# Mutating a nanobody against a Bacillus DUF3221 protein

The starting design was a nanobody set against a DUF3221 domain-containing protein from the Bacillus cereus group. Every structure and binding outcome here was computed, and none came from an assay.

Target sequence: AFANSNKISANNIPVHTIQNQEQEPFTGYVISVENNYLVVAATSTKDEALAYQHDWWDLVSQNKILRVPISDGENYTLGEKLNVFAAAWTKSLPPIAVMPTIEKVFQ

Starting nanobody: QVQLQESGGGLVQAGGSLRLSCAASGTVSGITMSGWYRQAPGKERELVAGIMSGGGTIYADSVKSRFTISRDNAKNTVYLQMNSLKPEDTAVYYCAAAVGSGTGSKYWGQGTQVTVSS

Folding the sequences together gives this model.
């Protein structure tokens, strides 16, 4: 299976607006760090997330995958647990976090 | 390390147009996304439009087809062209920029008032 088989661009994609005060984070584990994006999988355990590392498209249909833009100066490793807060996410599959803030969850 | 300055707000009649500008200064090369939020009296701040560093654009459903976000990289300026304005577009508009996704990655302008009279 190929990790990034979906080539959908974010251009002109409508969003679901997320209100900051009512927002719960998207919590999950990093399963890909490529091309200025993370892929984060909201599985119960790190081991479960990493088992999907090469074929995570089944998790997209379960709303368990989020793509998160990152900059060159940021460092993330596979299996890291994150809380991702965002203003919105795109309606694409998988969704992309809009204006995200990442909080690393240690351990 | 990023400063944002909005301009272009004002009073306009319904059906009219305005163009908002957001000039960025400082360490602008790390910006991954820029956008516009608005806050109307008694309402929470909401995302209106965004533009990713790769050029992809994002719009709230309420403004799609009426508003256009664009960027002039030479001037480090992001624009919001607002057409077919309605009284419900009345709000303070805030420019925002994200430098990645880490803690403290967001920068905000001070806001510019847009008032659409009926």
């Amino acid at each position: 299976a190929f990790a990034n088989s979906n080539k959908i661009s974010a251009n002109n994609i409508p969003v679901h607006t997320i209100q900051n005060q009512e927002q719960e984070p998207f919590t999950g584990y990093v399963i890909s760090v490529e091309n200025n994006y993370l892929v984060v999988a909201a599985t119960s355990t790190k081991d479960e997330a990493l088992a999907y590392q090469h074929d995570w498209w089944d998790l997209v249909s379960q709303n368990k995958i989020l793509r998160v833009p990152i900059s060159d100066g940021e460092n993330y490793t596979l299996g890291e647990k994150l809380n991702v807060f965002a203003a919105a996410w795109t309606k694409s599959l998988p969704p992309i976090a809009v204006m995200p803030t990442i909080e690393k969850v240690f351990q | 390390q990023v400063q944002l300055q909005e301009s272009g707000g004002g009073l306009v009649q319904a059906g009219g147009s305005l163009r908002l500008s957001c000039a960025a200064s400082g360490t602008v090369s790390g910006i991954t996304m820029s956008g516009w939020y608005r806050q109307a009296p008694g309402k929470e701040r909401e995302l209106v439009a965004g533009i990713m560093s790769g050029g992809g654009t994002i719009y709230a459903d309420s403004v799609k087809s009426r508003f256009t976000i664009s960027r002039d990289n030479a001037k480090n300026t992001v624009y919001l062209q607002m057409n077919s304005l309605k009284p419900e577009d009345t709000a303070v508009y805030y420019c925002a920029a994200a430098v990645g996704s880490g803690t403290g990655s967001k920068y905000w302008g001070q806001g510019t008032q847009v008032t659409v009279s009926s």

Residues are numbered sequentially along each chain, not by an antibody scheme.

The binder's Met33 in CDR1, Ile58 in CDR2, and framework Tyr37 and Leu47 covered a hydrophobic target surface comprising Val15, Ala87, Val98 and Met99. In CDR2, Thr57 and Tyr59 paired backbone to backbone with target Ile13 and Val15. In CDR3, Ser101 and Lys106 hydrogen-bonded to the target around Pro100 to Ile102, while framework Asp61 formed a salt bridge with target Lys91.

## 1. Isoleucine 58 to glutamate, alanine 97 to glycine

The binder's Ile58 rested against target Val15 and Val98, and its Ala97, in CDR3, grazed target Met99. When both mutations were introduced, the predicted complex was far weaker, with no reliable placement of the binder. A charge between valines may have been costly, or glycine may have loosened CDR3. The starting design remained the running best.

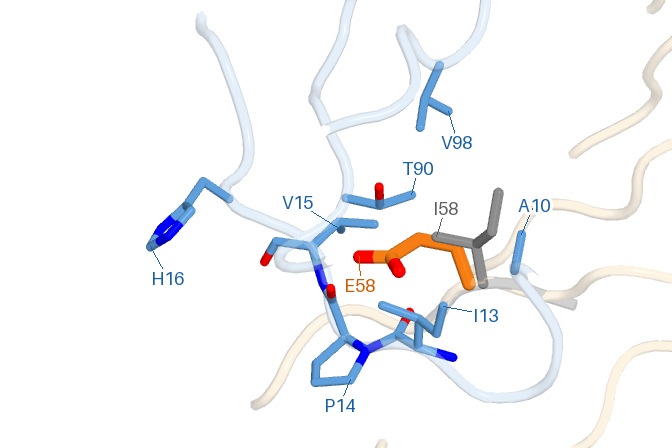
Isoleucine 58 to glutamate, overlaid on the earlier pose near target Val15 and Val98, with the old side chain gray, the new one orange and target residues blue. Dashes in these pictures mark polar contacts in a single prediction; some don't hold up in repeat predictions, and the text doesn't count them.

## 2. Serine 105 to proline

Ser105 in CDR3 made only slight contact with target Pro100. Proline probably left the binder binding far less tightly, according to the prediction, and was dropped. No dependable pose emerged. With so little contact to lose, the likelier cause was proline's ring restricting the loop's backbone.

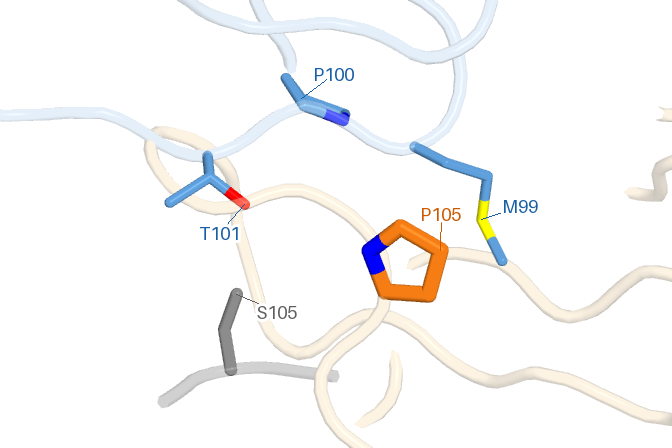
Serine 105 to proline, overlaid on the earlier pose beside target Met99, Pro100 and Thr101.

## 3. Lysine 106 to proline

Lys106 lay against target Met99 and hydrogen-bonded to Thr101 and the Pro100 backbone. Compared with the running best, proline produced far looser predicted binding and was discarded. The binder found no convincing position. Proline has neither lysine's reach nor its hydrogen-bond donors, and may also have distorted CDR3.

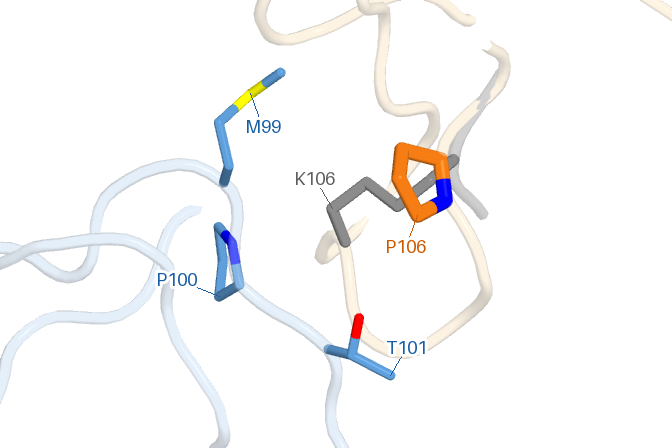
Lysine 106 to proline, overlaid on the earlier pose beside target Met99, Pro100 and Thr101.

## 4. Methionine 52 to phenylalanine

Met52 in CDR2 just brushed the target's Tyr37. The takeaway for phenylalanine was that predicted binding improved, making this mutant the running best.

The binder settled differently, with Phe52 against target Ile13 and Ile96, and its Ile58 now also reaching Ile13. A rigid, nonpolar ring probably filled the space between those isoleucines better than flexible methionine had.

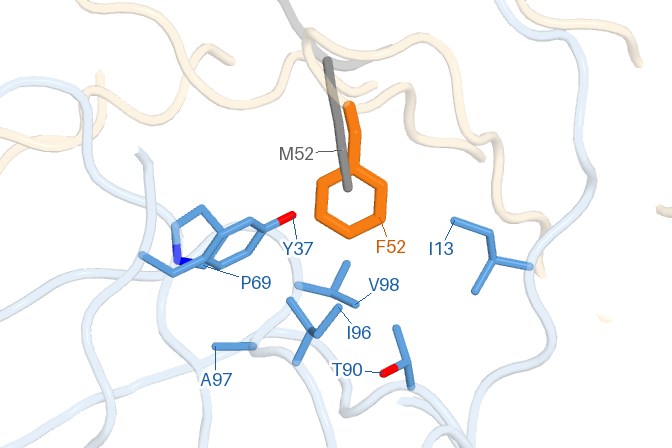
Methionine 52 to phenylalanine, with target Ile13, Tyr37, Pro69 and Ile96.

## 5. Glycine 56 to tyrosine, serine 101 to tyrosine

Gly56 in CDR2 skimmed target Ser9, Asn11 and Ile13. Ser101 now had only light contact with target Ser71, Asp72, Asn75 and Tyr76. With both tyrosines introduced, the modelled complex was far weaker, and neither was kept. Its geometry was uncertain. Either ring could have crowded a site previously occupied by a very small residue.

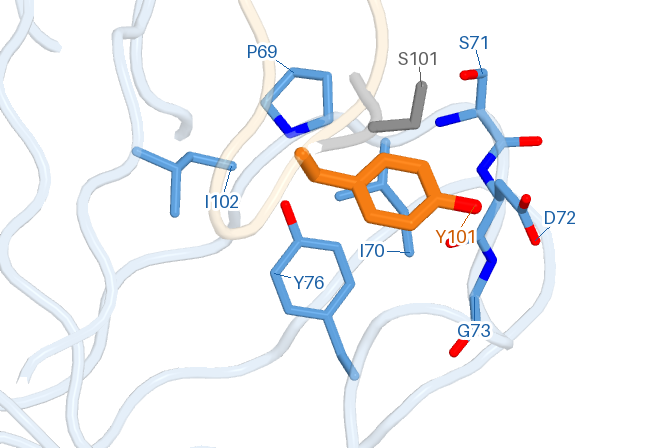
Serine 101 to tyrosine, overlaid on the earlier pose near target Ser71, Asp72 and Tyr76.

## 6. Serine 101 to tyrosine

This mutant changed only Ser101, at the edge of the target loop from Ser71 to Tyr76. Tyrosine was predicted to leave the binder binding far less tightly and was rejected. Again no trustworthy pose appeared. This mutation alone could therefore account for the previous result, perhaps because there was too little room for a ring.

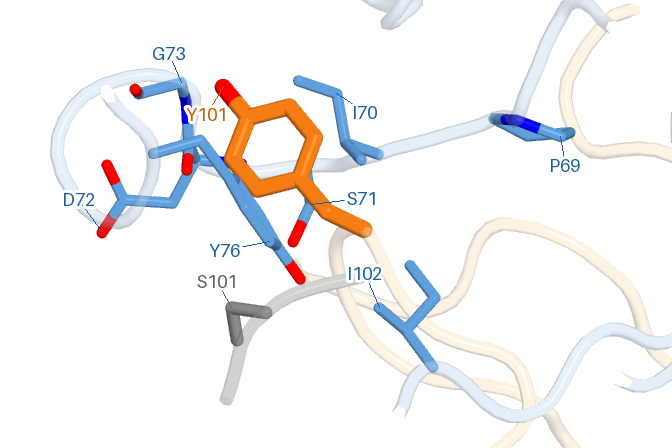
Serine 101 to tyrosine as a single mutation, overlaid on the earlier pose near target Pro69, Ser71 and Tyr76.

## 7. Isoleucine 58 to phenylalanine

The binder's Ile58 nestled against target Ile13, Val15 and Val98. Phenylalanine produced roughly equivalent predicted binding, so the running best stood.

The ring kept both valines but lost Ile13. Elsewhere, the binder's Met33 reached target Pro100, Phe52 reached target Ile8, and Gly55 paired with the Ile8 backbone. These additions brought no clear benefit, and the site seemed to accept either hydrophobic shape.

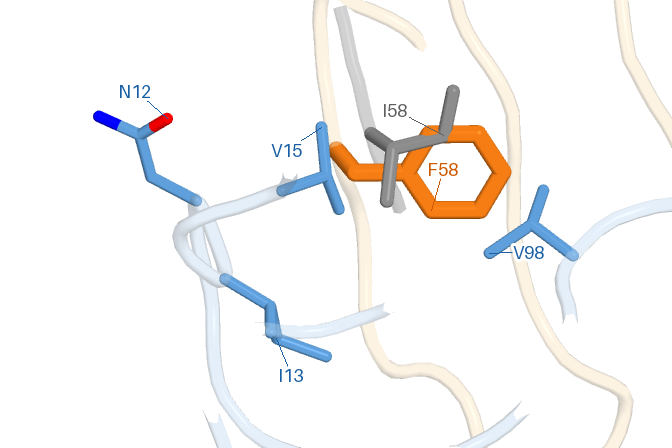
Isoleucine 58 to phenylalanine, with target Ile13, Val15 and Val98.

## 8. Methionine 33 to glutamine, serine 105 to tyrosine

The binder's Met33 covered target Val98 and Met99, while Ser105 grazed target Pro100. The takeaway for this pair was that computed binding deteriorated sharply, and it was set aside. No credible arrangement was found. Added polarity at 33 or added bulk at 105 could have been responsible, and this mutant could not distinguish them.

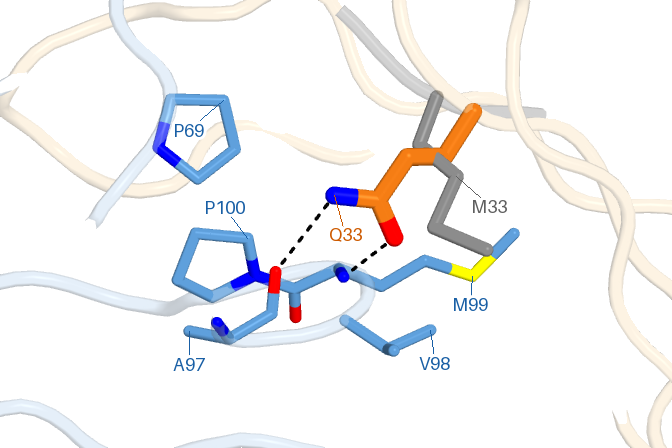
Methionine 33 to glutamine, with target Ala97, Val98 and Met99.

## 9. Lysine 106 to leucine

In the running best, Lys106 leaned on target Met99 and hydrogen-bonded to its backbone. When leucine was introduced, the predicted complex was far weaker, so lysine stayed. The binder could not be placed reliably. Leucine is hydrophobic but cannot donate a side-chain hydrogen bond, which suggested that lysine's polar tip mattered.

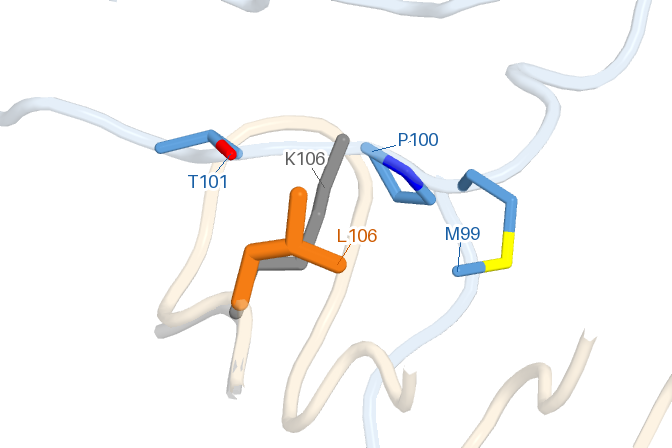
Lysine 106 to leucine, overlaid on the earlier pose beside target Met99, Pro100 and Thr101.

## 10. Glycine 30 to lysine, glycine 56 to tyrosine

The backbone of Gly30 in CDR1 hydrogen-bonded to target Ser71, and Gly56 lay lightly against target Ser9, Asn11 and Ile13. The pair probably left the binder binding less tightly, by the prediction, and was not retained.

The binder moved. Tyr56 met target Thr90, but Lys30 only brushed Ser71. Thr57 lost its backbone pairing with target Ile13, and Ile58 lost target Ile13 and Val15. The new contact apparently did not repay these losses, though neither mutation was tested alone.

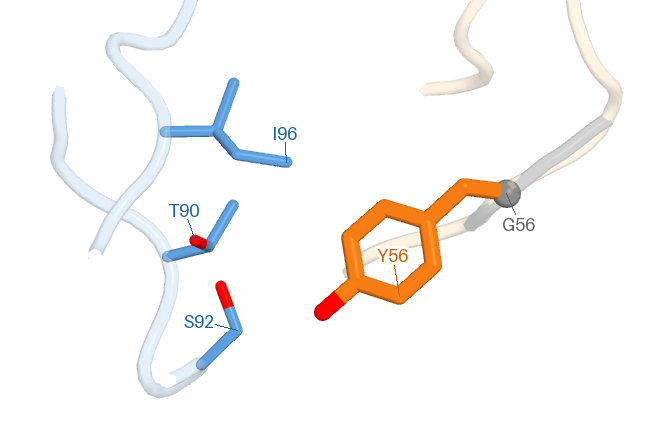
Glycine 56 to tyrosine, with the old binder overlaid on the new pose near target Thr90, Ser92 and Ile96.

## 11. Glycine 55 to alanine, lysine 106 to arginine

Gly55 in CDR2 skirted target Ser9 and Asn11, and Lys106 held target Met99 through packing and a hydrogen bond. Compared with the running best, this pair produced far looser modelled binding and was dropped.

Arg106 preserved the Met99 interactions and added a salt bridge to target Glu22, while Ala55 grazed only Asn11. These contacts did not explain the decline. The CDR2 turn may have needed glycine's flexibility, but arginine could not be ruled out.

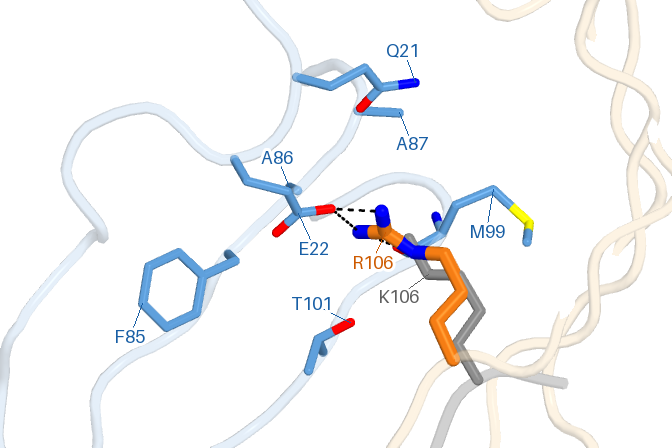
Lysine 106 to arginine, with target Glu22, Met99 and Thr101.

## 12. Threonine 57 to isoleucine

Thr57 in CDR2 paired its backbone with that of target Ile13. The takeaway for isoleucine was that predicted binding deteriorated greatly, and threonine stayed. No well-defined pose resulted. Isoleucine could in principle make the same backbone bond, so its extra bulk or missing hydroxyl may have suited the neighboring polar target loop poorly.

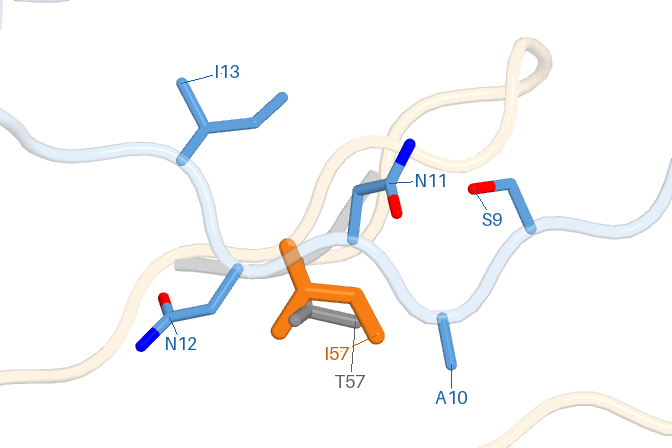
Threonine 57 to isoleucine, overlaid on the earlier pose near target Asn11, Asn12 and Ile13.

## 13. Serine 29 to histidine, lysine 106 to isoleucine

Ser29 in CDR1 had marginal contact with target Ser71, while Lys106 engaged target Met99 and its backbone. When both mutations were introduced, the computed complex was far weaker, and they were discarded. Its arrangement was unresolved. Isoleucine, like leucine, removed lysine's polar tip, although histidine may also have contributed.

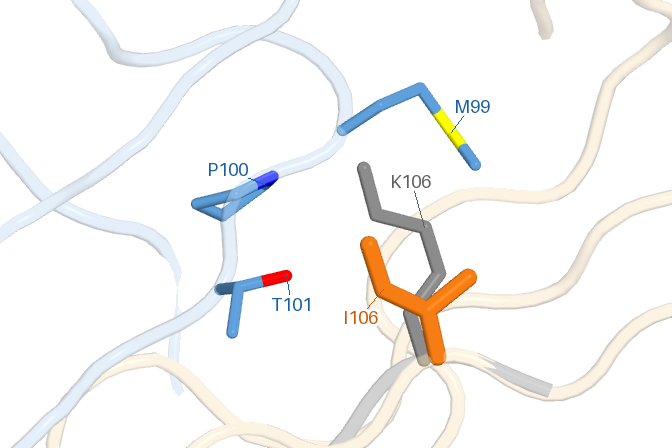
Lysine 106 to isoleucine, overlaid on the earlier pose beside target Met99, Pro100 and Thr101.

## 14. Phenylalanine 52 to threonine

The binder's Phe52 sat against target Ile13 and Ile96. Threonine was expected to leave the binder binding far less tightly, so phenylalanine remained. The mutant had no dependable placement. A short, polar side chain probably could not span the two isoleucines, consistent with the earlier gain from a ring.

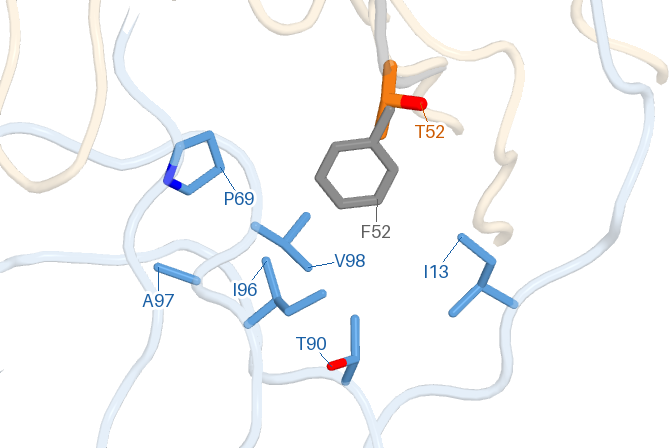
Phenylalanine 52 to threonine, overlaid on the earlier pose near target Ile13, Pro69 and Ile96.

## 15. Methionine 33 to glutamine, isoleucine 58 to phenylalanine

The binder's Met33 lay over target Val98 and Met99, and Ile58 over target Ile13, Val15 and Val98. Together the mutations produced tighter predicted binding, and this became the running best.

Gln33 kept methionine's packing and added hydrogen bonds to the backbone of target Ala97 and Met99. Phe58 contacted target Val15, Val98 and Met99. The binder's Phe52 reached target Ile8, while Gly56 and Thr57 gained backbone pairing with target Ile8 and Ala10, respectively.

Since Phe58 alone had been neutral, glutamine's amide probably supplied the difference, though it may have needed Phe58. This also cast suspicion on Tyr105 in mutant 8.

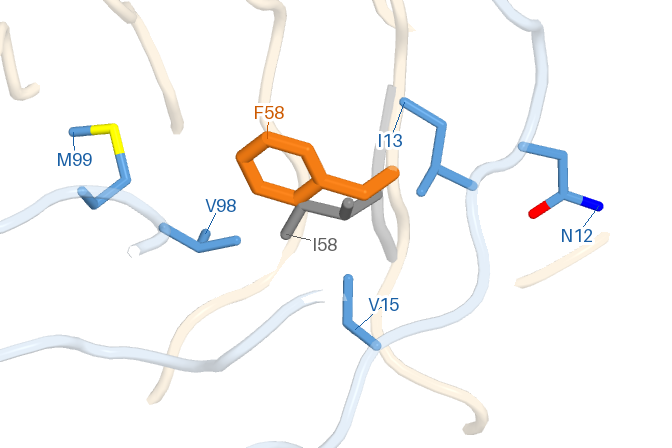
Isoleucine 58 to phenylalanine, with target Ile13, Val15, Val98 and Met99.

## 16. Serine 34 to threonine, valine 99 to leucine

Ser34 in CDR1 brushed target Met99, and the binder's Val99 in CDR3 had no consistent target contact. The takeaway for this pair was that predicted binding improved, and both entered the running best.

Thr34 still only brushed Met99, and Leu99 made no lasting contact. The binder's Ser101 even lost a backbone hydrogen bond to target Tyr76, and Lys106 lost its packing against Met99. The contacts left the gain unexplained, though either mutation might have steadied the binder's loops.

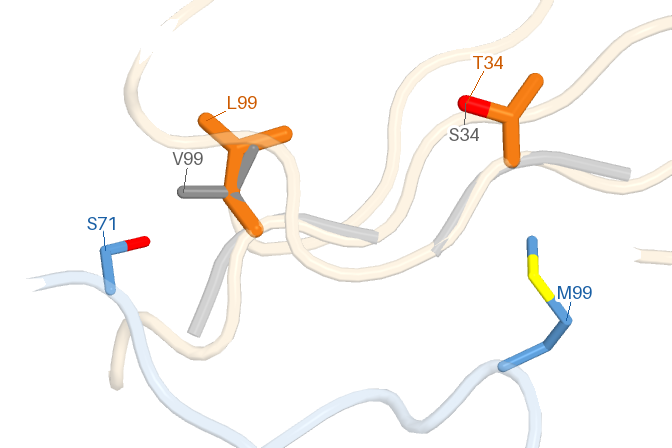
Serine 34 to threonine and valine 99 to leucine, with target Ser71 and Met99.

## 17. Phenylalanine 52 to tyrosine, lysine 106 to glutamate

Phe52 was surrounded by target Ile8, Ile13, Pro69 and Ile96, and Lys106 hydrogen-bonded to the target's Met99 backbone. When both were replaced, the predicted complex was far weaker, and the running best stood. No reliable pose formed. A hydroxyl in a nonpolar pocket, or a carboxylate unable to donate to a backbone carbonyl, could each have been responsible.

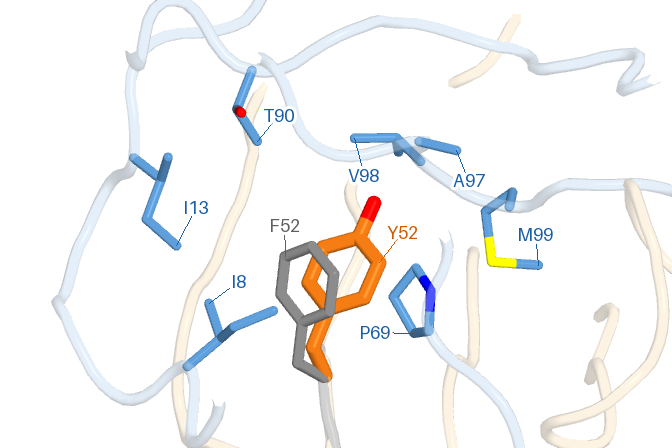
Phenylalanine 52 to tyrosine, overlaid on the earlier pose near target Ile8, Ile13 and Pro69.

## The resulting design

Mutant 16 was the overall best, carrying Gln33, Thr34, Phe52, Phe58 and Leu99. Its predicted binding was far better than the starting design's, with moderate confidence in the modelled interface.

Final nanobody: QVQLQESGGGLVQAGGSLRLSCAASGTVSGITQTGWYRQAPGKERELVAGIFSGGGTFYADSVKSRFTISRDNAKNTVYLQMNSLKPEDTAVYYCAAALGSGTGSKYWGQGTQVTVSS

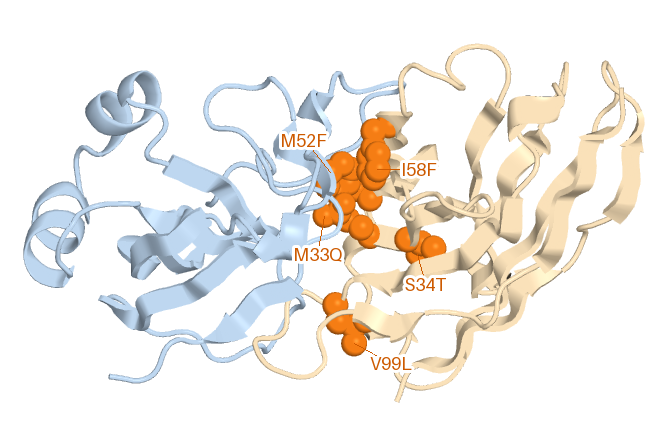
The whole final complex, with the target pale blue, the binder pale orange and side chains that differ from the start as orange spheres.

## What this target wants from a binder

The predictions favored hydrophobic coverage bordered by hydrogen bonds to the target's backbone. Binder position 52 did best with phenylalanine, among target Ile8, Ile13, Pro69 and Ile96. Position 58 accepted isoleucine or phenylalanine over target Val15 and Val98. Framework Tyr37 and Leu47 covered target Ala87 in the final design but were never varied.

Alongside Phe58, position 33 favored glutamine, which could both pack and bond to the backbone of target Ala97 and Met99. Lys106 also bonded to that backbone, and no mutant replacing it matched the running best. Gly56 and Thr57 paired with the target's backbone between Ile8 and Ile13, and the predictions favored keeping them. Thr34 and Leu99 helped as a pair, for unclear reasons.

The predictions argued against threonine at 52, isoleucine at 57, tyrosine at 101, proline at 105 or 106, and leucine at 106. Glutamate at 58 or 106, tyrosine at 52, 56 or 105, and replacements for Gly30 or Gly55 were also suspect, but were tested only in pairs. Extra contacts, even a salt bridge, did not guarantee better predicted binding.